# A helical minibinder against an unannotated Actinomycetota protein

The starting design, an 81-residue minibinder, laid its second and third helices against a largely helical patch of the target, an unannotated protein from Actinomycetota that may be one domain of a longer chain.

Target sequence: MRVVLDTNVFVSAAIQNGASHQIVDHLIRDNSDELVICYEILSELRDVLVSRPRLRKWISLDDAELYVEMIQLRFNFVPNPTDIIPISRDSDDDFILALAQRERADYVVSGDKDLLVLQIPELSIVTPAEFVTILKRNS

Starting design: SPYIDGMSYSEKKAYAAELQREIDKVAAVLVELYKELAKIPKDSEKAKKIFAEIRVYKKELYKLRGERAEALRQIAEIEAQ

Folding the sequences together gives this model.
């Protein structure tokens, strides 16, 4: 499976032991499923984990920087999408969809209700909990 | 890369697959080093040794990724003909 994770899935995985953590841990340890990621997503992850003061009670600055570096080293990165068509809503939603469609991802994993309501041919948009269920069926 | 330039299309595909397997092995070592580093004080002598190992494996990883990216670029160029 080819999977896009929105930035908040990575943030949740870094700070909590839940569905998002299980998904990222699976992708780190298992090469059978492919993470689709670009440097814009990594940059957003770094900005949240490193630059936002409220994150310090969940993760130290040193551990946040190490987490981001581990993601950068573990995964292959594709070019940032360009010429993003503004569909109507949040530009971050348009960016994730453009990446997923160009790269022919099977899944987008997000908790964003504005994404989850979309019906896009050949692309399944699911919550982290739903994707953990999918991983368990395929194991 | 003169080495990749001299390969056939099928040889380039096999080489890219071999490079990905090598990338996976080096990345697995780096992941374990980062996990180990997360458990210790970052200013310790043990951390210094782990950072030094990370530096060595990062250099190898980026070299392997550069070679694979070039092989993939040449594969795509052939496929577009």
């Amino acid at each position: 499976m080819r999977v896009v994770l929105d930035t908040n899935v990575f943030v949740s995985a870094a700070i909590q032991n839940g569905a998002s953590h299980q998904i990222v841990d699976h992708l780190i340890r298992d090469n059978s499923d492919e993470l689709v990621i670009c440097y814009e997503i990594l940059s957003e992850l770094r900005d949240v984990l490193v630059s936002r003061p409220r994150l310090r009670k969940w993760i130290s600055l040193d551990d946040a920087e190490l987490y981001v570096e581990m993601i950068q080293l573990r995964f292959n990165f594709v070019p940032n999408p360009t010429d993003i068509i503004p569909i109507s809503r949040d530009s971050d939603d348009d960016f994730i969809l453009a990446l997923a469609q160009r790269e022919r991802a099977d899944y987008v994993v997000s908790g964003d209700k504005d994404l989850l309501v979309l019906q896009i041919p050949e692309l399944s948009i699911v919550t982290p909990a739903e994707f953990v269920t999918i991983l368990k069926r395929n194991s | 890369s003169p080495y990749i330039d001299g390969m056939s299309y099928s040889e380039k595909k096999a080489y890219a697959a071999e490079l990905q397997r090598e990338i996976d092995k080096v990345a697995a070592v780096l992941v374990e080093l980062y996990k180990e580093l997360a458990k210790i004080p970052k200013d310790s002598e043990k951390a210094k040794k782990i950072f030094a190992e990370i530096r060595v494996y990062k250099k190898e990883l980026y070299k392997l990724r550069g070679e694979r990216a070039e092989a993939l670029r040449q594969i795509a160029e052939i496929e577009a003909q």

Binder V31, Y34, L37, L61 and Y62 covered a nonpolar strip formed by target I28, L66, M70 and L73. Binder K42 and K58 formed salt bridges with target D63 and E69, respectively, while binder Q20 and R65 hydrogen-bonded to a target loop and the helix end before it.

All structures and binding effects described here were computed, and none was measured. Each mutant was made from, and compared with, the best design so far, called the working design. Residues belong to the binder unless marked as the target's.

## L37V and R65I

L37 rested on target L66, and R65 hydrogen-bonded to the backbone of target L73 and F75. The mutant was far less likely to bind, by the model, and had no reliable pose. Isoleucine's side chain cannot donate hydrogen bonds and valine reaches less far than leucine, so either could have been responsible.

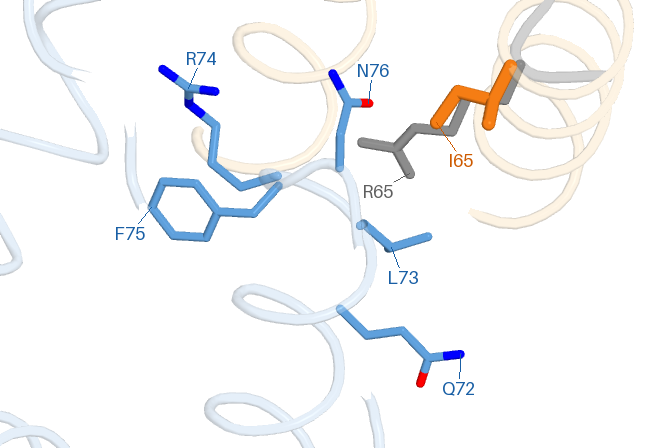
R65I overlaid on the earlier pose near target L73 and F75, with the old side chain gray, the new one orange and target residues blue. Each close-up shows one of several predicted models, with close polar atoms joined by dashes; the text follows the consensus of the predictions, so the two can differ.

## D24L, E45P and R73E

D24 grazed target N31, while E45 and R73 had no lasting contact. The modelled interface improved, and this mutant became the working design. L24 packed on target N31, and R65 gained packing on target L73. Leucine may have suited a rim position where a carboxylate is costly to desolvate, although the two mutations that still made no contact could have contributed.

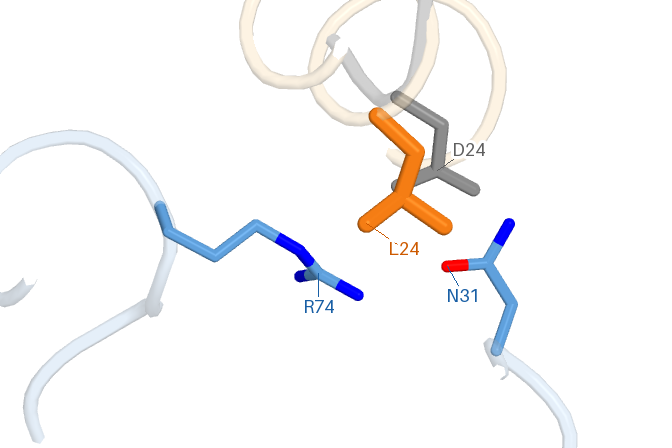
D24L beside target N31 and R74.

## L24V, L37F and R65N

L24 lay against target N31 and L37 against target L66, while R65 bonded to the backbone of target Q72, L73 and F75. The modelled interface deteriorated sharply, leaving no dependable pose. Asparagine can donate hydrogen bonds but was probably too short here, and the altered shapes at 24 and 37 may have added to the loss.

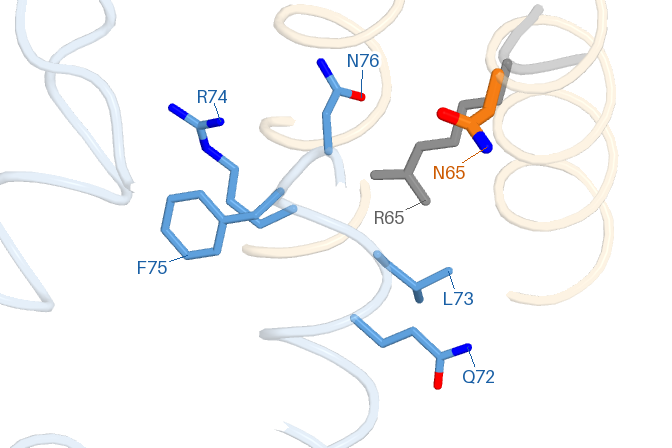
R65N overlaid on the earlier pose near target Q72 to N76.

## L61R, Y62W and R68N

L61 and Y62 both packed on target L73, and R68 brushed target N76. By the model, binding became much less likely, and the placement was uncertain. A charge and a larger ring plausibly disrupted the nonpolar cover over target L73, though R68N could not be excluded.

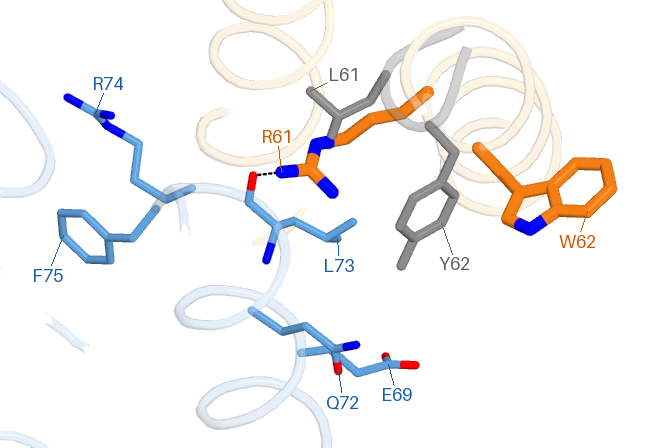
L61R and Y62W around target E69, Q72 and L73.

## A27S, L30I and L37Y

A27 sat against target R74, L30 scarcely reached target L73, and L37 touched target L66. This mutant was also far less likely to bind, and the model could not place it securely. Serine and tyrosine brought hydroxyls to packing positions, where they may have lacked partners, and tyrosine added considerable bulk.

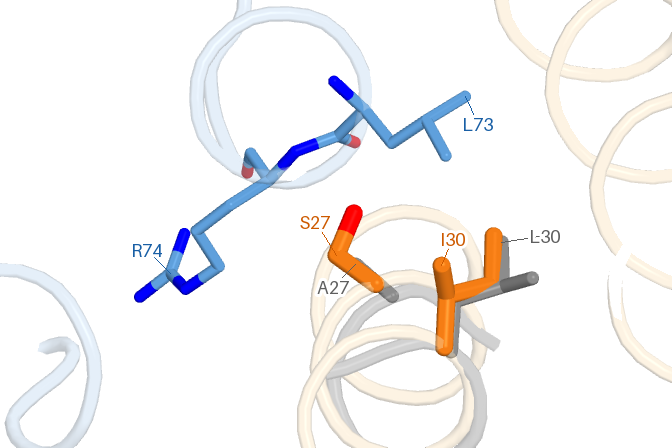
A27S and L30I overlaid on the earlier pose near target L73 and R74.

## Y34M, L37M and K42L

Y34 spanned target L66, E69, M70 and L73, and L37 touched target L66. K42 packed on target D62 and L66 and paired with target D63. The modelled interface deteriorated severely, with no trustworthy pose. Removing a broad ring and a salt bridge together probably cost more than flexible nonpolar chains could repay.

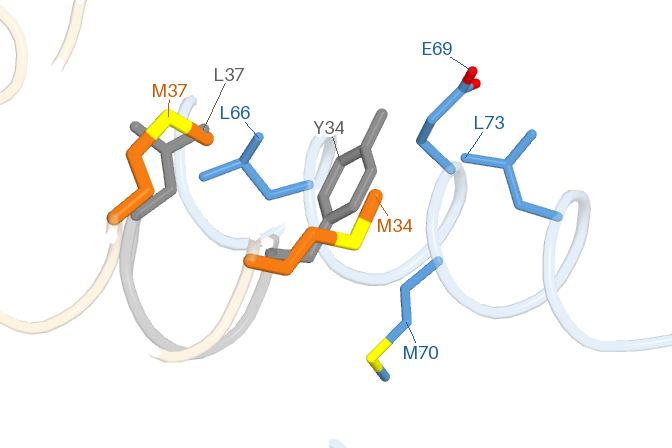
Y34M and L37M overlaid on the earlier pose near target L66, E69, M70 and L73.

## Q20I, K42R and L61G

Q20 hydrogen-bonded to target N76, K42 paired with target D63, and L61 covered target L73. The model made binding far less likely and settled on no firm arrangement. Arginine preserved the charge, so the likelier causes were the lost amide at 20 and the glycine, which removes packing and tends to weaken helices.

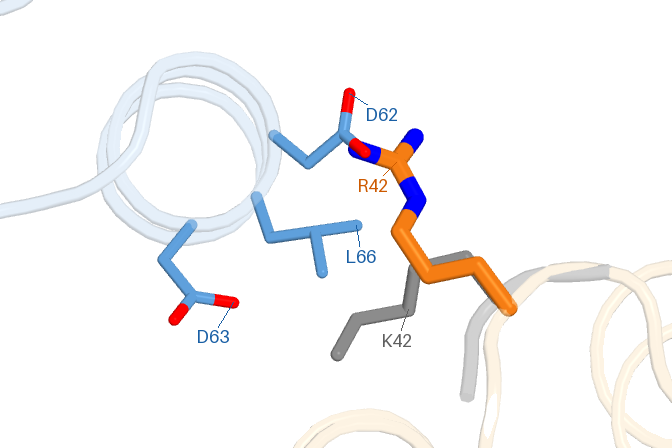
K42R overlaid on the earlier pose near target D62, D63 and L66.

## K35Y

K35 held its positive charge close to that of target R29. The modelled interface improved, and the mutation was carried forward. Y35 packed on target R29 and M70. The gain belonged to this one mutation, which probably both relieved repulsion and supplied a ring for those long side chains to lie against.

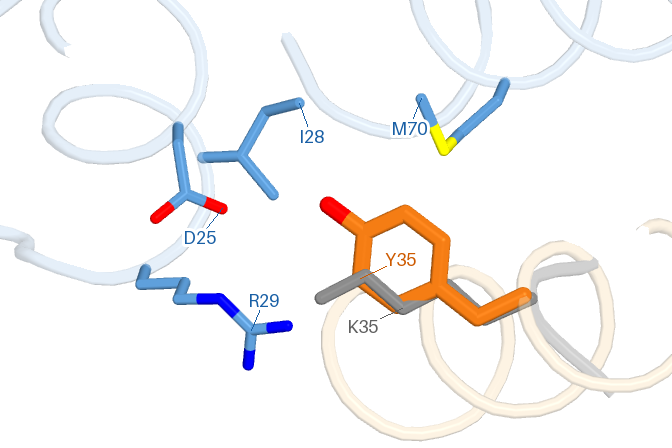
K35Y among target D25, I28, R29 and M70.

## Q20M, F51M and R65I

Q20 bonded to target N76, F51 packed on target L66, and R65 held the backbone of target Q72, L73 and F75. The mutant was much less likely to bind, by the model, and its pose was unresolved. Neither replacement at 20 or 65 could keep those hydrogen bonds, a plausible cause alongside the lost ring at 51.

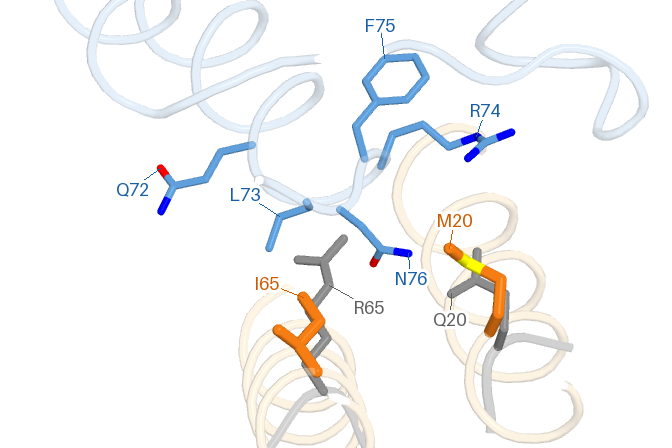
R65I and Q20M overlaid on the earlier pose near target Q72 to N76.

## Q20R, L30F and K42R

Q20 bonded to target N76, L30 lay at the edge of target L73, and K42 met target D62, D63 and L66. The modelled interface deteriorated greatly. F30 packed on target M70 and L73, but Y34 lost its contacts with target E69 and L73, suggesting that the new ring crowded it. R20 only skimmed target N76, and R42 kept just the salt bridge. New hydrogen bonds, from Y35 to target D25 and R65 to target N76, did not compensate.

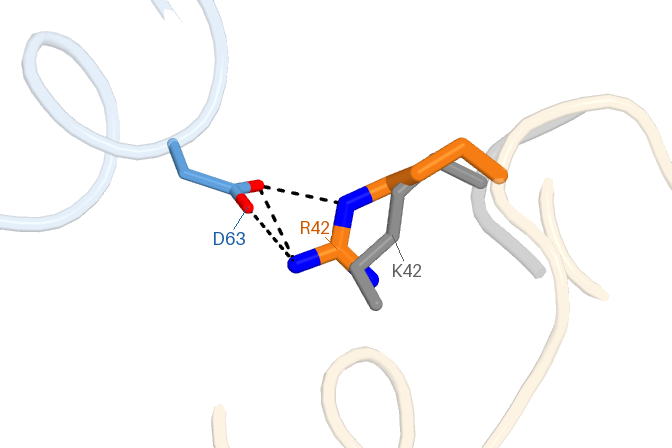
K42R beside target D63, with the old binder overlaid on the new pose.

## A47G and R65K

A47 had no steady target contact, while R65 both bonded to the target backbone and packed on target L73. Binding became less likely, by the model. K65 kept the backbone bonds but not the packing, while Y35 bonded to target D25 and K58 packed on target E69. The contacts gave no clear explanation; glycine may have loosened the third helix.

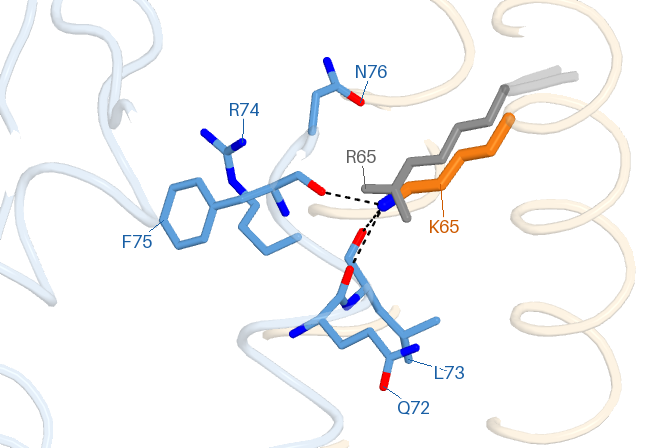
R65K beside target Q72 to N76.

## L24I, Y62M and R65K

L24 packed on target N31, while Y62 and R65 flanked target L73, with R65 also bonding to the nearby backbone. The modelled interface deteriorated markedly. I24 kept its contact and Y35 bonded to target D25, but M62 hardly reached target L73, and K65 retained only the backbone bonds to target L73 and F75. Thinner coverage of that leucine was a likely cause.

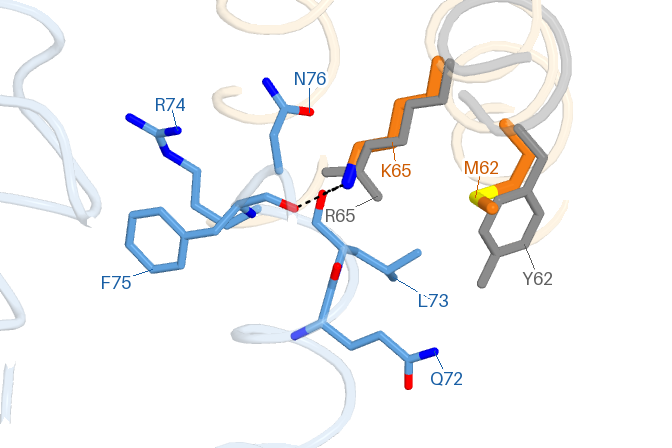
R65K and Y62M beside target Q72 to N76.

## I23Q and R65K

I23 made only glancing contact with target N76, and R65 gripped the end of the target helix. This mutant was more likely to bind, by the model, and became the working design. Q23 hydrogen-bonded to target N76, and Y35 to target D25. K65 bonded to the backbone of target L73 and F75 and this time packed on target L73. Since R65K had also appeared in two poorer mutants, the new amide pairing was the more plausible source of the gain, though it was never tested alone.

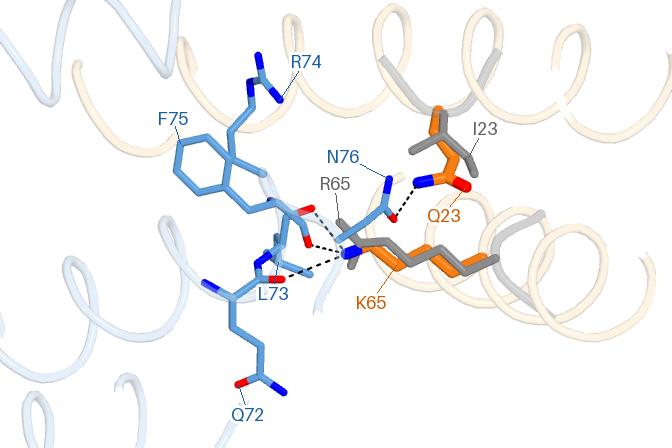
R65K and I23Q beside target Q72 to N76.

## L30I, L61I and G66A

L30 grazed target L73, L61 packed on it, and G66 had no regular contact. The modelled interface was essentially unchanged, and the working design stayed. Each new residue behaved like its predecessor, suggesting that these conservative replacements were tolerated.

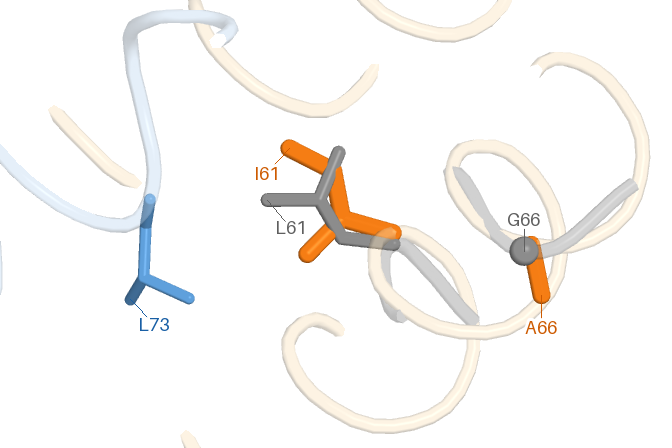
L61I and G66A near target L73.

## A27V and Y35H

A27 touched target R74, while Y35 bonded to target D25 and packed on target R29 and M70. The mutant was far less likely to bind, by the model, and no convincing pose emerged. Branched valine may have crowded a tight spot, and histidine may have been too short to replace tyrosine.

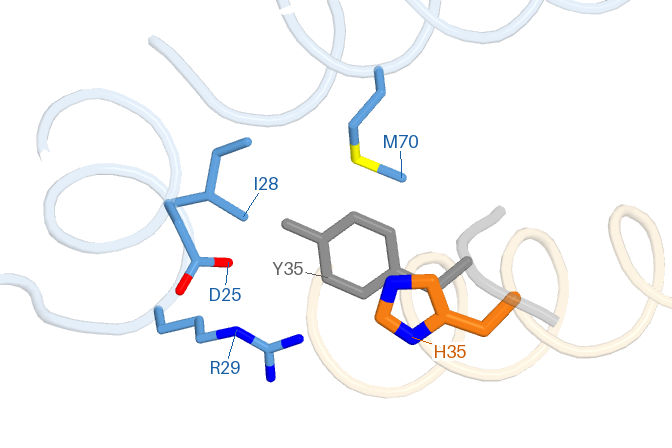
Y35H among target D25, I28, R29 and M70.

## A27Q, V31M and Y35H

A27 lay against target R74, V31 against target I28, M70 and R74, and Y35 against target D25, R29 and M70. The modelled interface deteriorated substantially. Q27 added backbone hydrogen bonds to target L73 and R74, and M31 kept valine's partners, but H35 merely brushed target M70. Q20 lost its bond to target N76, as did K65 to the target L73 backbone. The larger side chains at 27 and 31 may have displaced these neighbors.

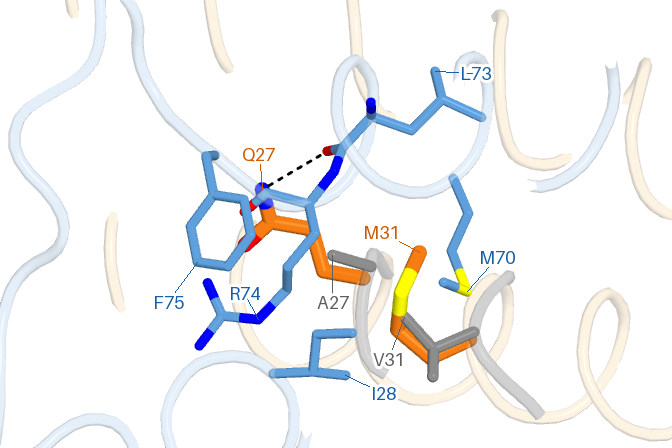
V31M and A27Q near target I28, M70, L73 and R74.

## E32P, L61I and Y62L

E32 formed a salt bridge with target R29, while L61 and Y62 packed on target L73. The modelled interface improved, and all three mutations were kept. I61 and L62 remained on target L73, L30 joined them, and R68 packed on target N76. P32 made no steady contact, A27 left target R74, and Y35 lost target D25 and R29. Proline, which often bends helices, may have reseated the binder in favor of target L73, but no mutation's share was isolated.

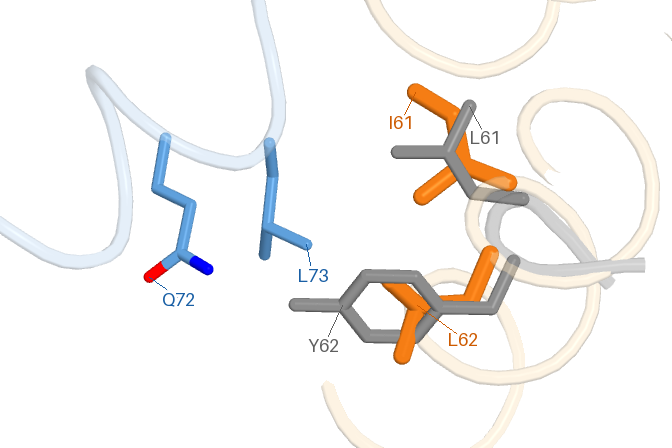
Y62L and L61I beside target Q72 and L73.

## The final design and the target's preferences

That mutant was the best overall, with a confidently predicted interface, and was far more likely to bind than the starting design, by the model. It carried I23Q, D24L, E32P, K35Y, E45P, L61I, Y62L, R65K and R73E.

Final design: SPYIDGMSYSEKKAYAAELQREQLKVAAVLVPLYYELAKIPKDSPKAKKIFAEIRVYKKEILKLKGERAEALEQIAEIEAQ

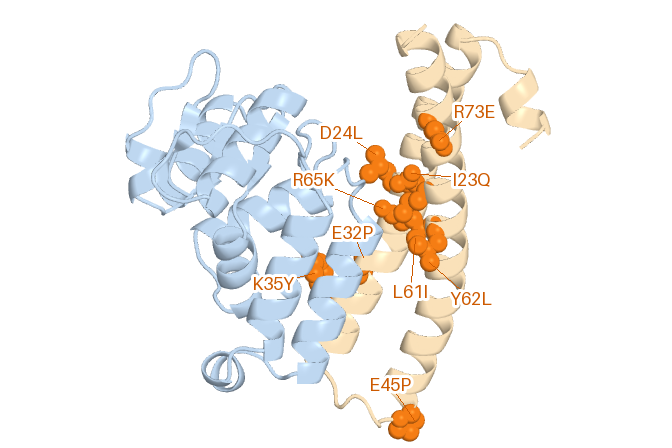
The final complex, with the target pale blue, the binder pale orange and side chains that differ from the start as orange spheres.

The predictions favored close nonpolar cover of target L66, M70 and L73. Aliphatic residues at 30, 61 and 62 surrounded target L73, valine at 31 met target M70 and R74, and tyrosine at 34 spanned the strip while hydrogen-bonding to target E69. Leucine at 37 covered target L66, and every mutant replacing it fared much worse, although each carried other mutations.

Around this core, the predictions favored lysines at 42 and 58 for target D63 and E69, and a long hydrogen-bond donor, lysine or arginine, at 65 for the target backbone around L73 and F75. Glutamine at 23 suited target N76, and leucine at 24 suited target N31. Tyrosine beat lysine at 35, although its contact with target R29 did not persist.

The features to avoid, mostly inferred from combined mutations, were a positive charge facing target R29, short or nonpolar residues at 65, replacement of the glutamine at 20 or the alanine at 27, and charge, glycine or oversized rings around target L73.